User: Which surface of MraZ, a transcriptional regulator from Nitrospiraceae, does this minibinder cover?

Target sequence: MFAGQYYCKIDEKGRFVVPSPIREEIETRGNNLMFLKGQDMPVSAYTNPEWVNILEKAKQSLDEDQRRLFMYHMVSEASGSEMDKAGRILIPGRLRKLIPVDEDQEVVVVGMFHRLEVWNPSEWRRFVHKNEETFEHNMGKIQSLL

Starting binder: DEAEERLVEVLADYARDEIDFFVKKHGWSALKKALEKSPFAGIVESADTEEDLESAILALLAEALSSSGFPPLQRLFSAFFRVLSGFSRQ

Predicted starting complex, target first:
Amino acid sequence: MFAGQYYCKIDEKGRFVVPSPIREEIETRGNNLMFLKGQDMPVSAYTNPEWVNILEKAKQSLDEDQRRLFMYHMVSEASGSEMDKAGRILIPGRLRKLIPVDEDQEVVVVGMFHRLEVWNPSEWRRFVHKNEETFEHNMGKIQSLL
Amino acid sequence: DEAEERLVEVLADYARDEIDFFVKKHGWSALKKALEKSPFAGIVESADTEEDLESAILALLAEALSSSGFPPLQRLFSAFFRVLSGFSRQ
Repeated sequence: MFAGQYYCKIDEKGRFVVPSPIREEIETRGNNLMFLKGQDMPVSAYTNPEWVNILEKAKQSLDEDQRRLFMYHMVSEASGSEMDKAGRILIPGRLRKLIPVDEDQEVVVVGMFHRLEVWNPSEWRRFVHKNEETFEHNMGKIQSLL
Repeated sequence: DEAEERLVEVLADYARDEIDFFVKKHGWSALKKALEKSPFAGIVESADTEEDLESAILALLAEALSSSGFPPLQRLFSAFFRVLSGFSRQ
């Protein structure tokens, strides 16, 4: 299960060093991340068993037409990247275009339970600020769950 | 290991569904023609029935996984659907 926010430098080839809190979970789950285009975020990433869980759940939950849309528009564009011996993962180049880096050459890797999300830092900050008032408004209810 | 076996099985199920859909819509002969000019020509050339092709695809996915892992397997599977997608738009 993934959690936390991690600012990672991205090198000239599009690789980032996987933060140690999430490295072991990737390593023990096939040492690979399956990347695909997100809906409300630029890029999402799943471990091998989580990727298989998604495929199986879609088979059980979607009707024939929905499954074909899923296959042709999401699954066919998914791409895997294995972690190297230095603990780095390459963000696939086709998906990297969705995360333009600025002069800082950084991405934000966000742990979201069953997935990672990879964001441009400025867009992540805008997303957080856009929702900050709503979050503070509902803080009492959220705190009662903790 | 367990995820690898599950991946092959679920991808084969998706491929079977697409083969069934394609044959119902365009026919077996059209399916063979669509695949003949693709990386799948060898397995479609030797397939006499839909069942033969489905079995050959399962074997191909299993071999690709055992020799190459998740990323190459996913790429192979995606290529299959792109070939059929190109035909369906004609």

Model: A mostly helical face. Binder helix 1 runs past the target's Val52, Leu55, Glu56, Lys59 and Arg68, while helix 5 lies against its Met34, Trp51, Met71, Tyr72 and Ser76. All structures and binding effects here are computed, not measured. Each mutant carries swaps in the binder and is compared with the reference, the best design so far.

User: In F21Q/F70L, Phe21 starts against target Arg68, and Phe70 against target Asn48 and Val52. What is the predicted binding consequence?

Model: Decline. Gln21 hydrogen-bonds to target Glu64 and Arg68, but Leu70 keeps only Asn48. The new bonds may not repay the loss of two aromatic rings.

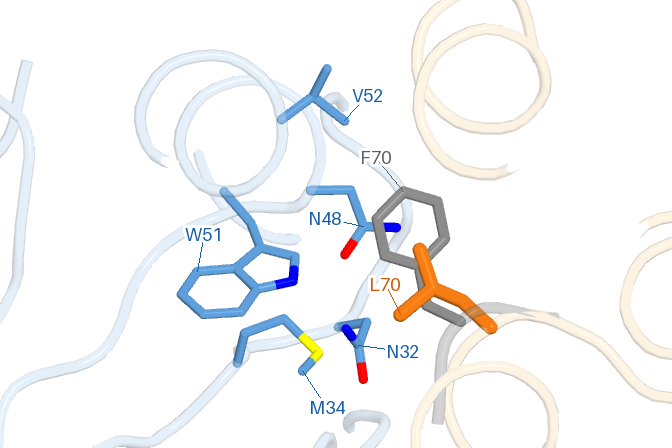
F70L near target Asn48 and Val52, with the old side chain gray, the new one orange and target residues blue. In every panel, a dashed line is a polar contact in that particular model; only those that persist from model to model count as bonds in the text.

User: V10A/F77I changes Val10, on target Leu55 and Glu56, and Phe77, on target Met71. What does that do to affinity?

Model: It reduces predicted affinity. Ala10 reaches only Leu55, and Ile77 has no lasting contact. Both smaller side chains probably leave gaps.

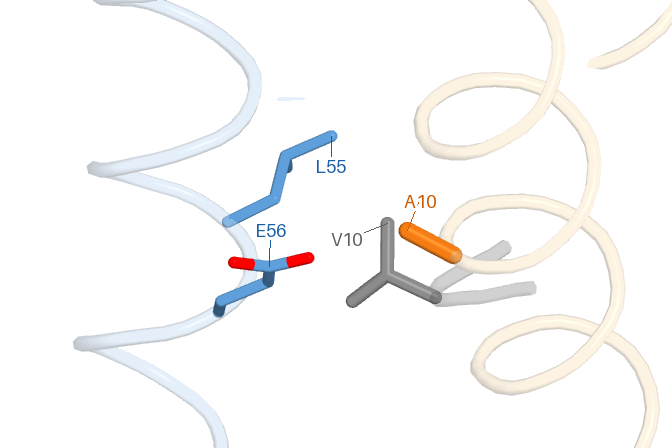
V10A with target Leu55 and Glu56.

User: E18Q/F70L/L84K repeats the Phe70 swap. Glu18 forms a salt bridge with target Arg68 and a hydrogen bond with target Tyr72, while Leu84 has no stable partner. What happens to target engagement?

Model: It is predicted to be much weaker. The complex cannot be modelled reliably, so there are no new contacts to read. Losing both a charge pair and a ring is a plausible cause.

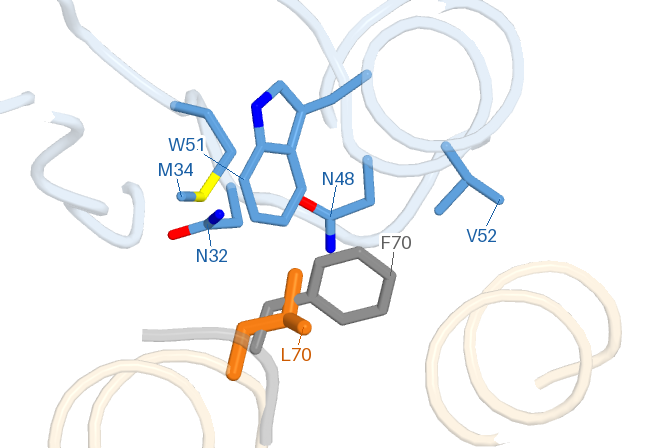
F70L with target Met34, Asn48, Trp51 and Val52.

User: Summarise the effect of F21Y/P71V. Phe21 rests on target Arg68, and Pro71 on target Asn32 and Gly80.

Model: Enhanced binding is predicted, making this the reference. Tyr21 stays on Arg68, Val71 keeps Gly80, and binder Phe70 gains target Trp51. Replacing proline may let helix 5 settle closer, though neither swap can be credited alone.

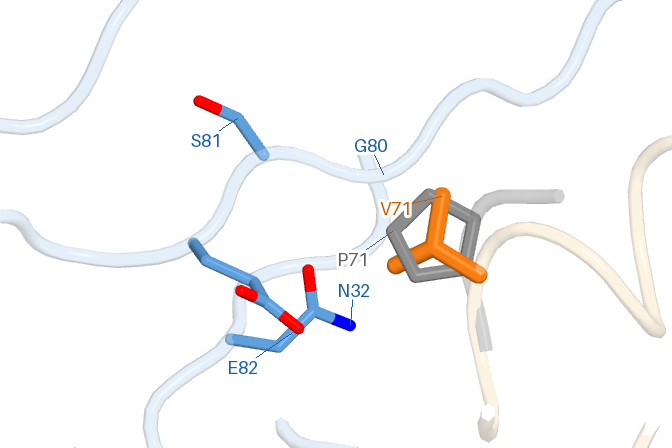
P71V with target Asn32 and Gly80.

User: Would A3M/R6N count as affinity-maturing? Ala3 touches target Pro49. Arg6 lies on target Val52, hydrogen-bonds to Asn53 and pairs with Glu56.

Model: No, it sharply erodes predicted affinity. Met3 shifts to Val52, and Asn6 only grazes Glu56. Asparagine probably lacks the reach and charge to do arginine's several jobs.

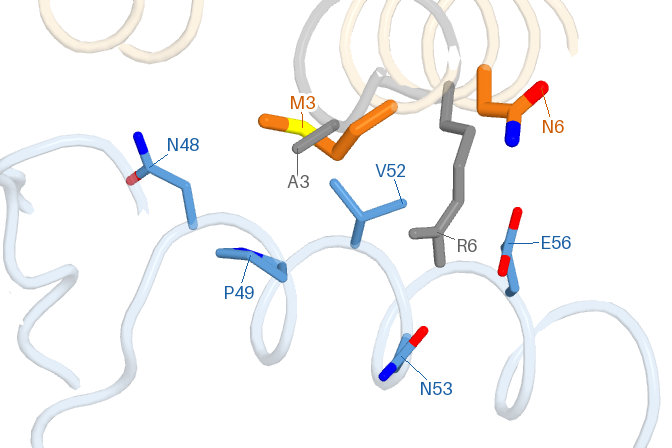
R6N and A3M with target Pro49, Val52, Asn53 and Glu56.

User: R6H/Y14H/V71D replaces Arg6 again, along with Val71, on target Gly80. Tyr14 sits against target Leu55, Lys59 and Met71, with hydrogen bonds to the backbone. Your brief verdict?

Model: A steep predicted decline. His6 hydrogen-bonds to Glu56, but without the salt bridge or the Val52 and Asn53 contacts. His14 keeps most of its neighbours, and Asp71 stays on Gly80. Putting more polar groups at packed positions may add to the cost.

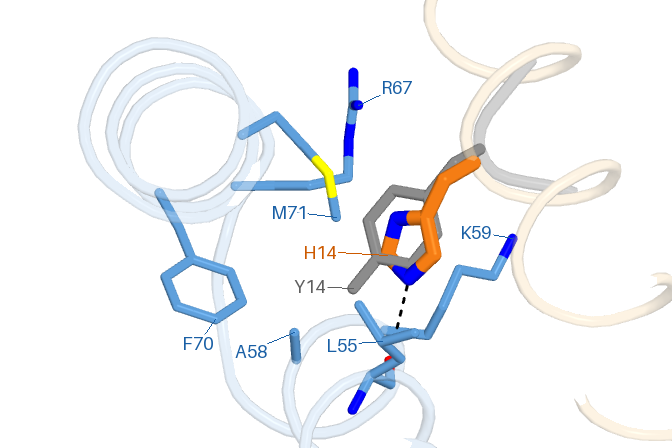
Y14H with target Leu55, Lys59, Arg67 and Met71.

User: What does E18F/F70I/F77D do to affinity? Glu18 pairs with target Arg68, Phe70 now touches target Met34, Asn48, Trp51 and Val52, and Phe77 meets target Met71.

Model: It greatly reduces predicted affinity, and no dependable binding arrangement emerges. Likely liabilities are the lost salt bridge, the missing rings and a charge introduced beside a nonpolar methionine.

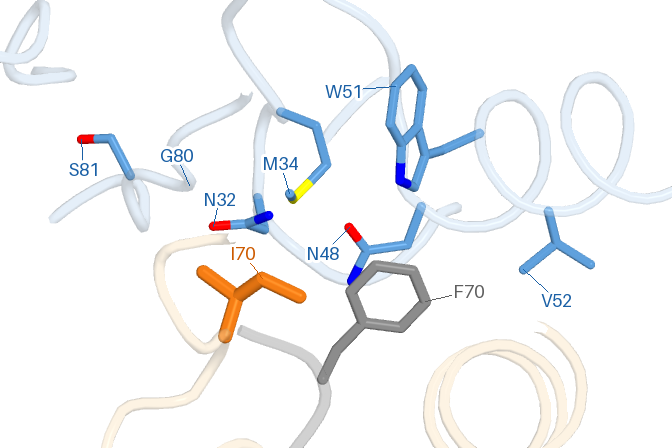
F70I with target Met34, Asn48, Trp51 and Val52.

User: Predict target engagement for D17N/Y21S. Asp17 has a salt bridge to target Lys59, and Tyr21 leans on target Arg68.

Model: Probably far weaker. Asn17 loses regular contact, and Ser21 just brushes target Glu64 and Arg68. Binder Asp13 takes over the pairing with Lys59, apparently without making up the loss. This basic patch seems to suit an acid and a broad ring.

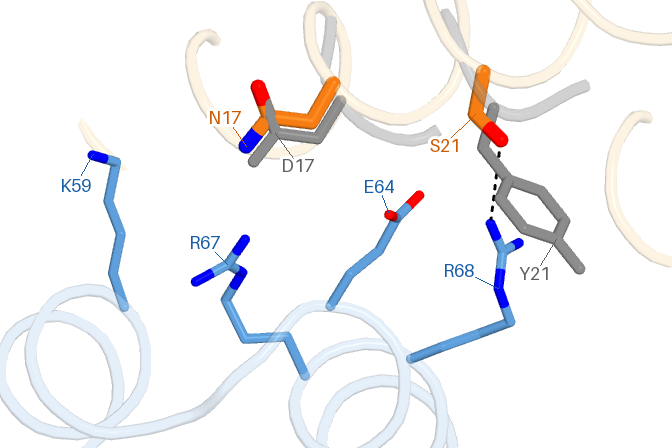
Y21S and D17N with target Lys59, Glu64, Arg67 and Arg68.

User: A3F/F70M/L84T alters Ala3, on target Pro49, Phe70, in its niche by target Trp51, and Leu84, which has no regular partner. How would you sum it up?

Model: Reduced binding is expected. Phe3 trades Pro49 for target Asn48 and Val52. Met70 gains target Asn32 but loses Val52. A flexible chain may fill this niche less well than a ring, though bulk at position 3 could also matter.

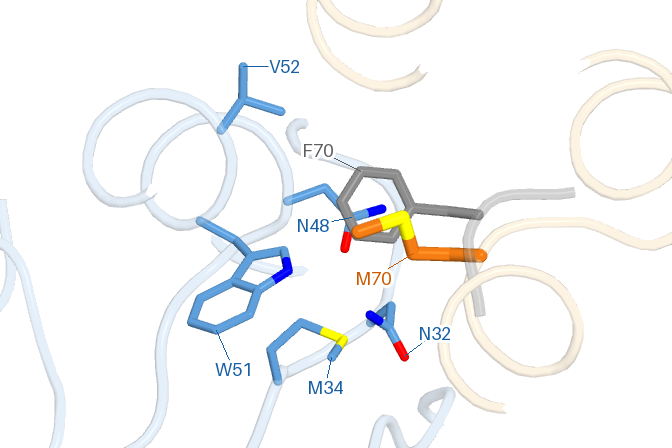
F70M with target Asn32, Met34, Asn48, Trp51 and Val52.

User: Does Y14V/D17S mature affinity? Tyr14 spans target Leu55, Lys59 and Met71, and Asp17 pairs with that lysine.

Model: No, predicted affinity falls heavily. Val14 retains only Met71, and Ser17 merely skims target Glu64 and Arg67. Although binder Asp13 again picks up Lys59, valine is probably too short to cover this stretch.

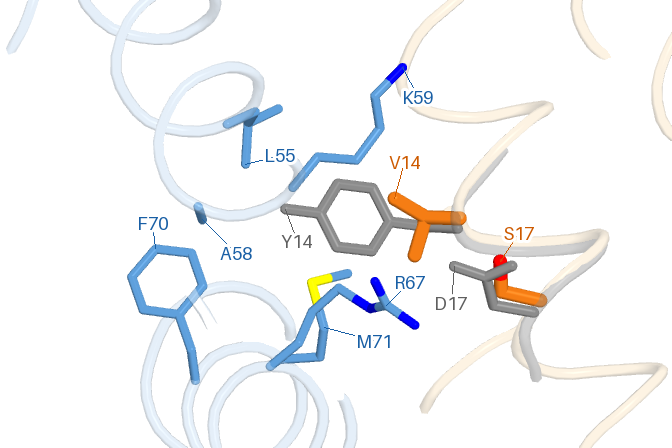
Y14V and D17S with target Leu55, Lys59, Arg67 and Met71.

User: A3E/E18Q changes Ala3, beside target Pro49, and Glu18, the partner of target Arg68. A verdict on its modelled binding?

Model: Decline. Glu3 still touches Pro49, while Gln18 turns the salt bridge into a hydrogen bond. Arg68 may prefer a charged partner, although the added charge at position 3 could share the blame.

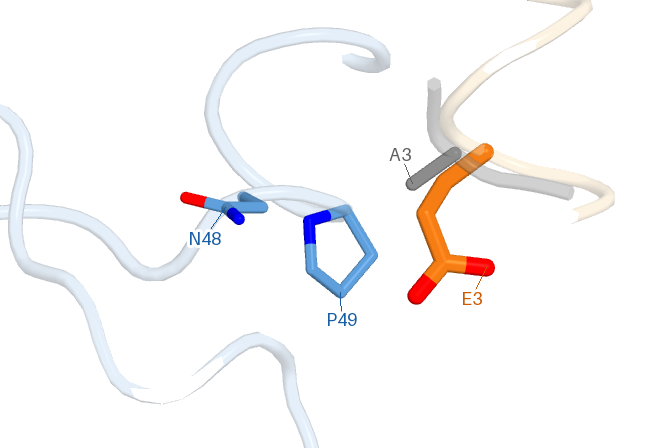
A3E with target Asn48 and Pro49.

User: What about affinity in R6Y/Y21F? Arg6 engages target Val52, Asn53 and Glu56, and Tyr21 lies along target Arg68.

Model: The prediction drops steeply. Tyr6 contacts only Glu56, with a hydrogen bond replacing the salt bridge. Phe21 stays on Arg68. That makes the lost arginine the likelier cause, though the missing hydroxyl may count too.

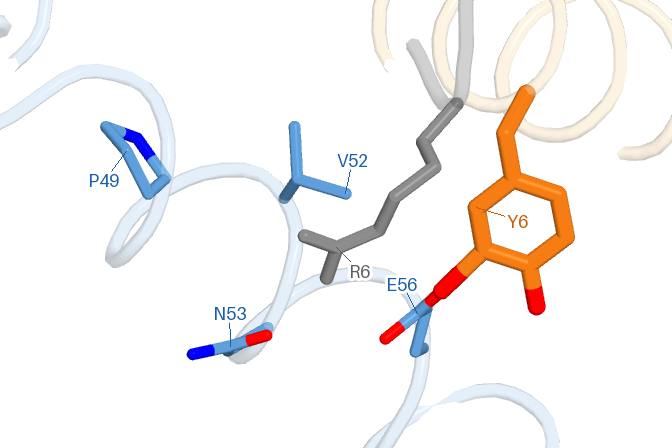
R6Y with target Val52, Asn53 and Glu56.

User: Predict engagement for A3T/F81I. Ala3 meets target Pro49, and Phe81 sits on target Met71 and Tyr72.

Model: Probably stronger, and this mutant becomes the reference. Thr3 keeps Pro49 and adds target Asn48. Ile81 holds both partners, and binder Glu18 now reaches Met71. Compact, branched side chains may fit these spots better, but their separate contributions are unknown.

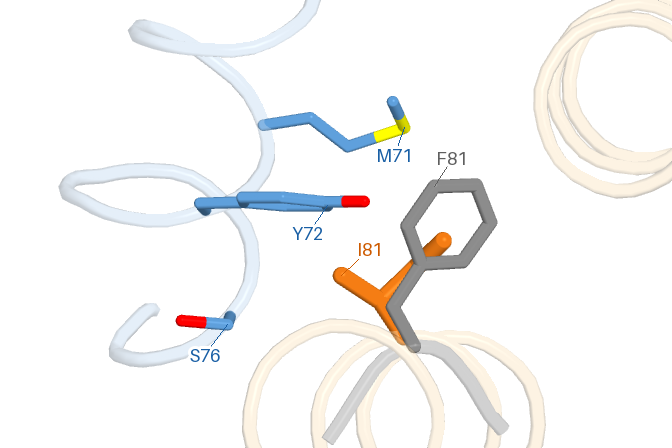
F81I with target Met71, Tyr72 and Ser76.

User: Summarise V71A/F77M/I81Y. Val71 touches target Asn32 and Gly80, Phe77 touches target Met71, and Ile81 touches both that methionine and target Tyr72.

Model: Reduced binding is predicted. Ala71 loses Asn32, Met77 finds no consistent partner, and Tyr81 keeps the same neighbours. Binder Phe70 also slips off target Trp51, suggesting looser packing along helix 5.

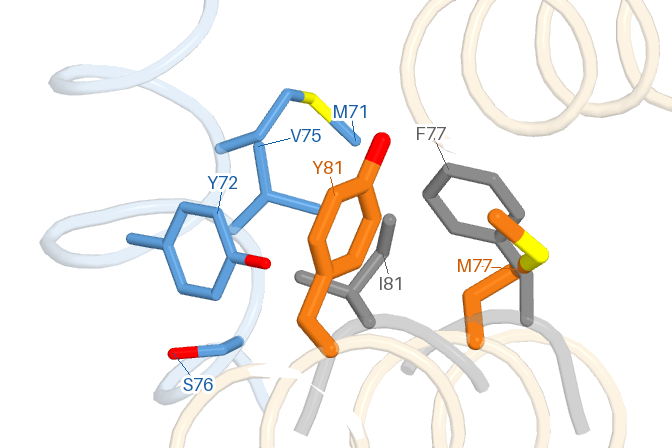
I81Y and F77M with target Met71, Tyr72, Val75 and Ser76.

User: Is A64K/S78N/R82H affinity-maturing? Ala64, in helix 4, has no stable target contact. Ser78 touches target Ser76 and hydrogen-bonds to the backbone of target Val75, while Arg82 bonds to the Ser76 backbone.

Model: Yes, it matures predicted affinity and becomes the reference. Asn78 keeps serine's contacts and adds a hydrogen bond to the backbone of target Ala78. Lys64 and His82 make no lasting contact, while binder Asp17 gains a salt bridge to target Arg67. The amide's longer reach may help, as may removing an arginine that began near target Arg94.

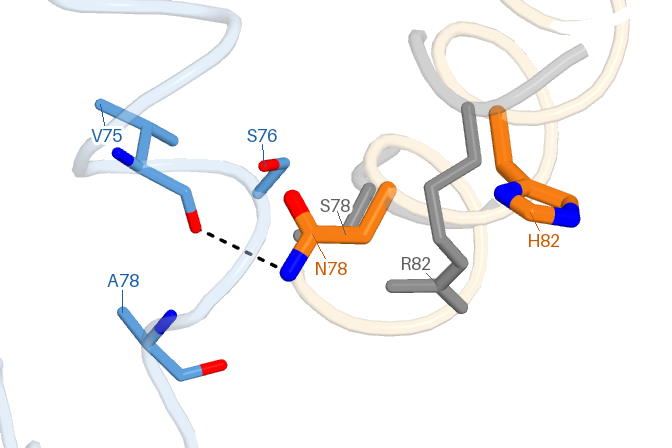
S78N and R82H with target Val75, Ser76 and Ala78.

User: In Y14F/V44T, Tyr14 starts against target Leu55, Lys59 and Met71, hydrogen-bonded to the Leu55 backbone. Val44, in helix 3, has no regular target contact. What is the binding consequence, briefly?

Model: Essentially none is predicted, so the reference stays. Phe14 loses the hydrogen bond but keeps the packing and adds target Arg67 and Phe70. Thr44 remains uninvolved. A large hydrophobic ring seems to matter more here than the hydroxyl.

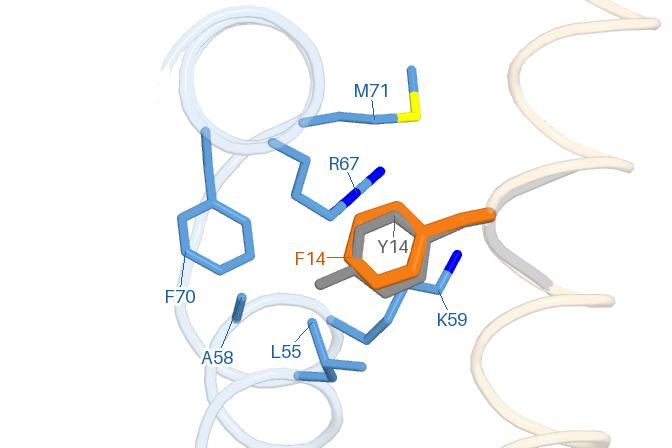
Y14F with target Leu55, Lys59, Arg67, Phe70 and Met71.

User: A79E/R89N changes two helix 5 residues without stable target contacts. What does it do to affinity?

Model: It leaves predicted affinity about the same, and the reference stands. Neither new residue engages the target, which probably explains the tolerance. Binder Tyr21 gains a hydrogen bond to target Arg68 without evident benefit.

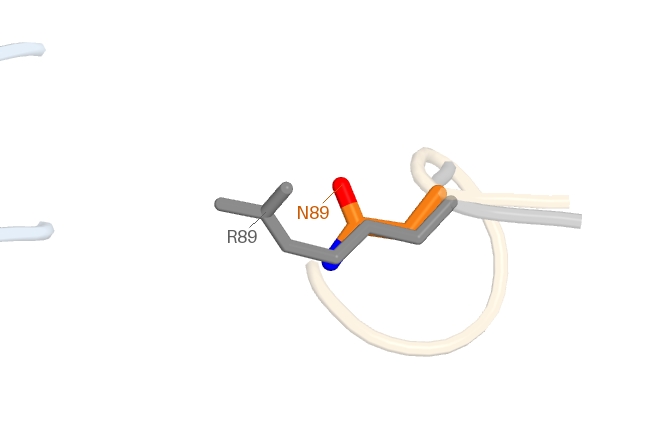
R89N, with no target residue near enough to be drawn.

User: Which design comes out best overall?

Model: The one carrying A3T/F21Y/A64K/P71V/S78N/F81I/R82H. It is predicted to bind far better than the start, with a confidently modelled interface.

Final binder: DETEERLVEVLADYARDEIDYFVKKHGWSALKKALEKSPFAGIVESADTEEDLESAILALLAEKLSSSGFVPLQRLFNAFIHVLSGFSRQ

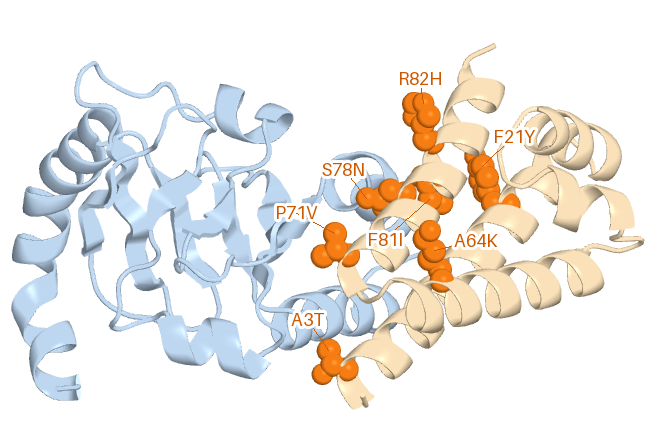
The final complex, with the target pale blue, the binder pale orange and side chains that differ from the start as orange spheres.

User: So what does this target want from a binder?

Model: On helix 1, the predictions favor a compact Thr3 by target Pro49, Arg6 for target Asn53 and Glu56, and Val10 on target Leu55. Position 14 suits tyrosine or phenylalanine between target Leu55, Lys59 and Met71. Asp17 and Glu18 supply acids for the target's Lys59, Arg67 and Arg68, with the Tyr21 ring alongside.

On helix 5, they favor Phe70 in the niche around target Met34 and Trp51, Val71 by target Gly80, and Phe77 and Ile81 against target Met71. Asn78 offers an amide to the target's backbone, as Gln74, never swapped, does to Trp51.

They disfavor replacing Arg6, neutralising the two acids, shrinking positions 10, 14 or 21, giving up the rings at 70 or 77, and adding charge at packed positions. Because every mutant combines swaps, these preferences are inferences about individual positions.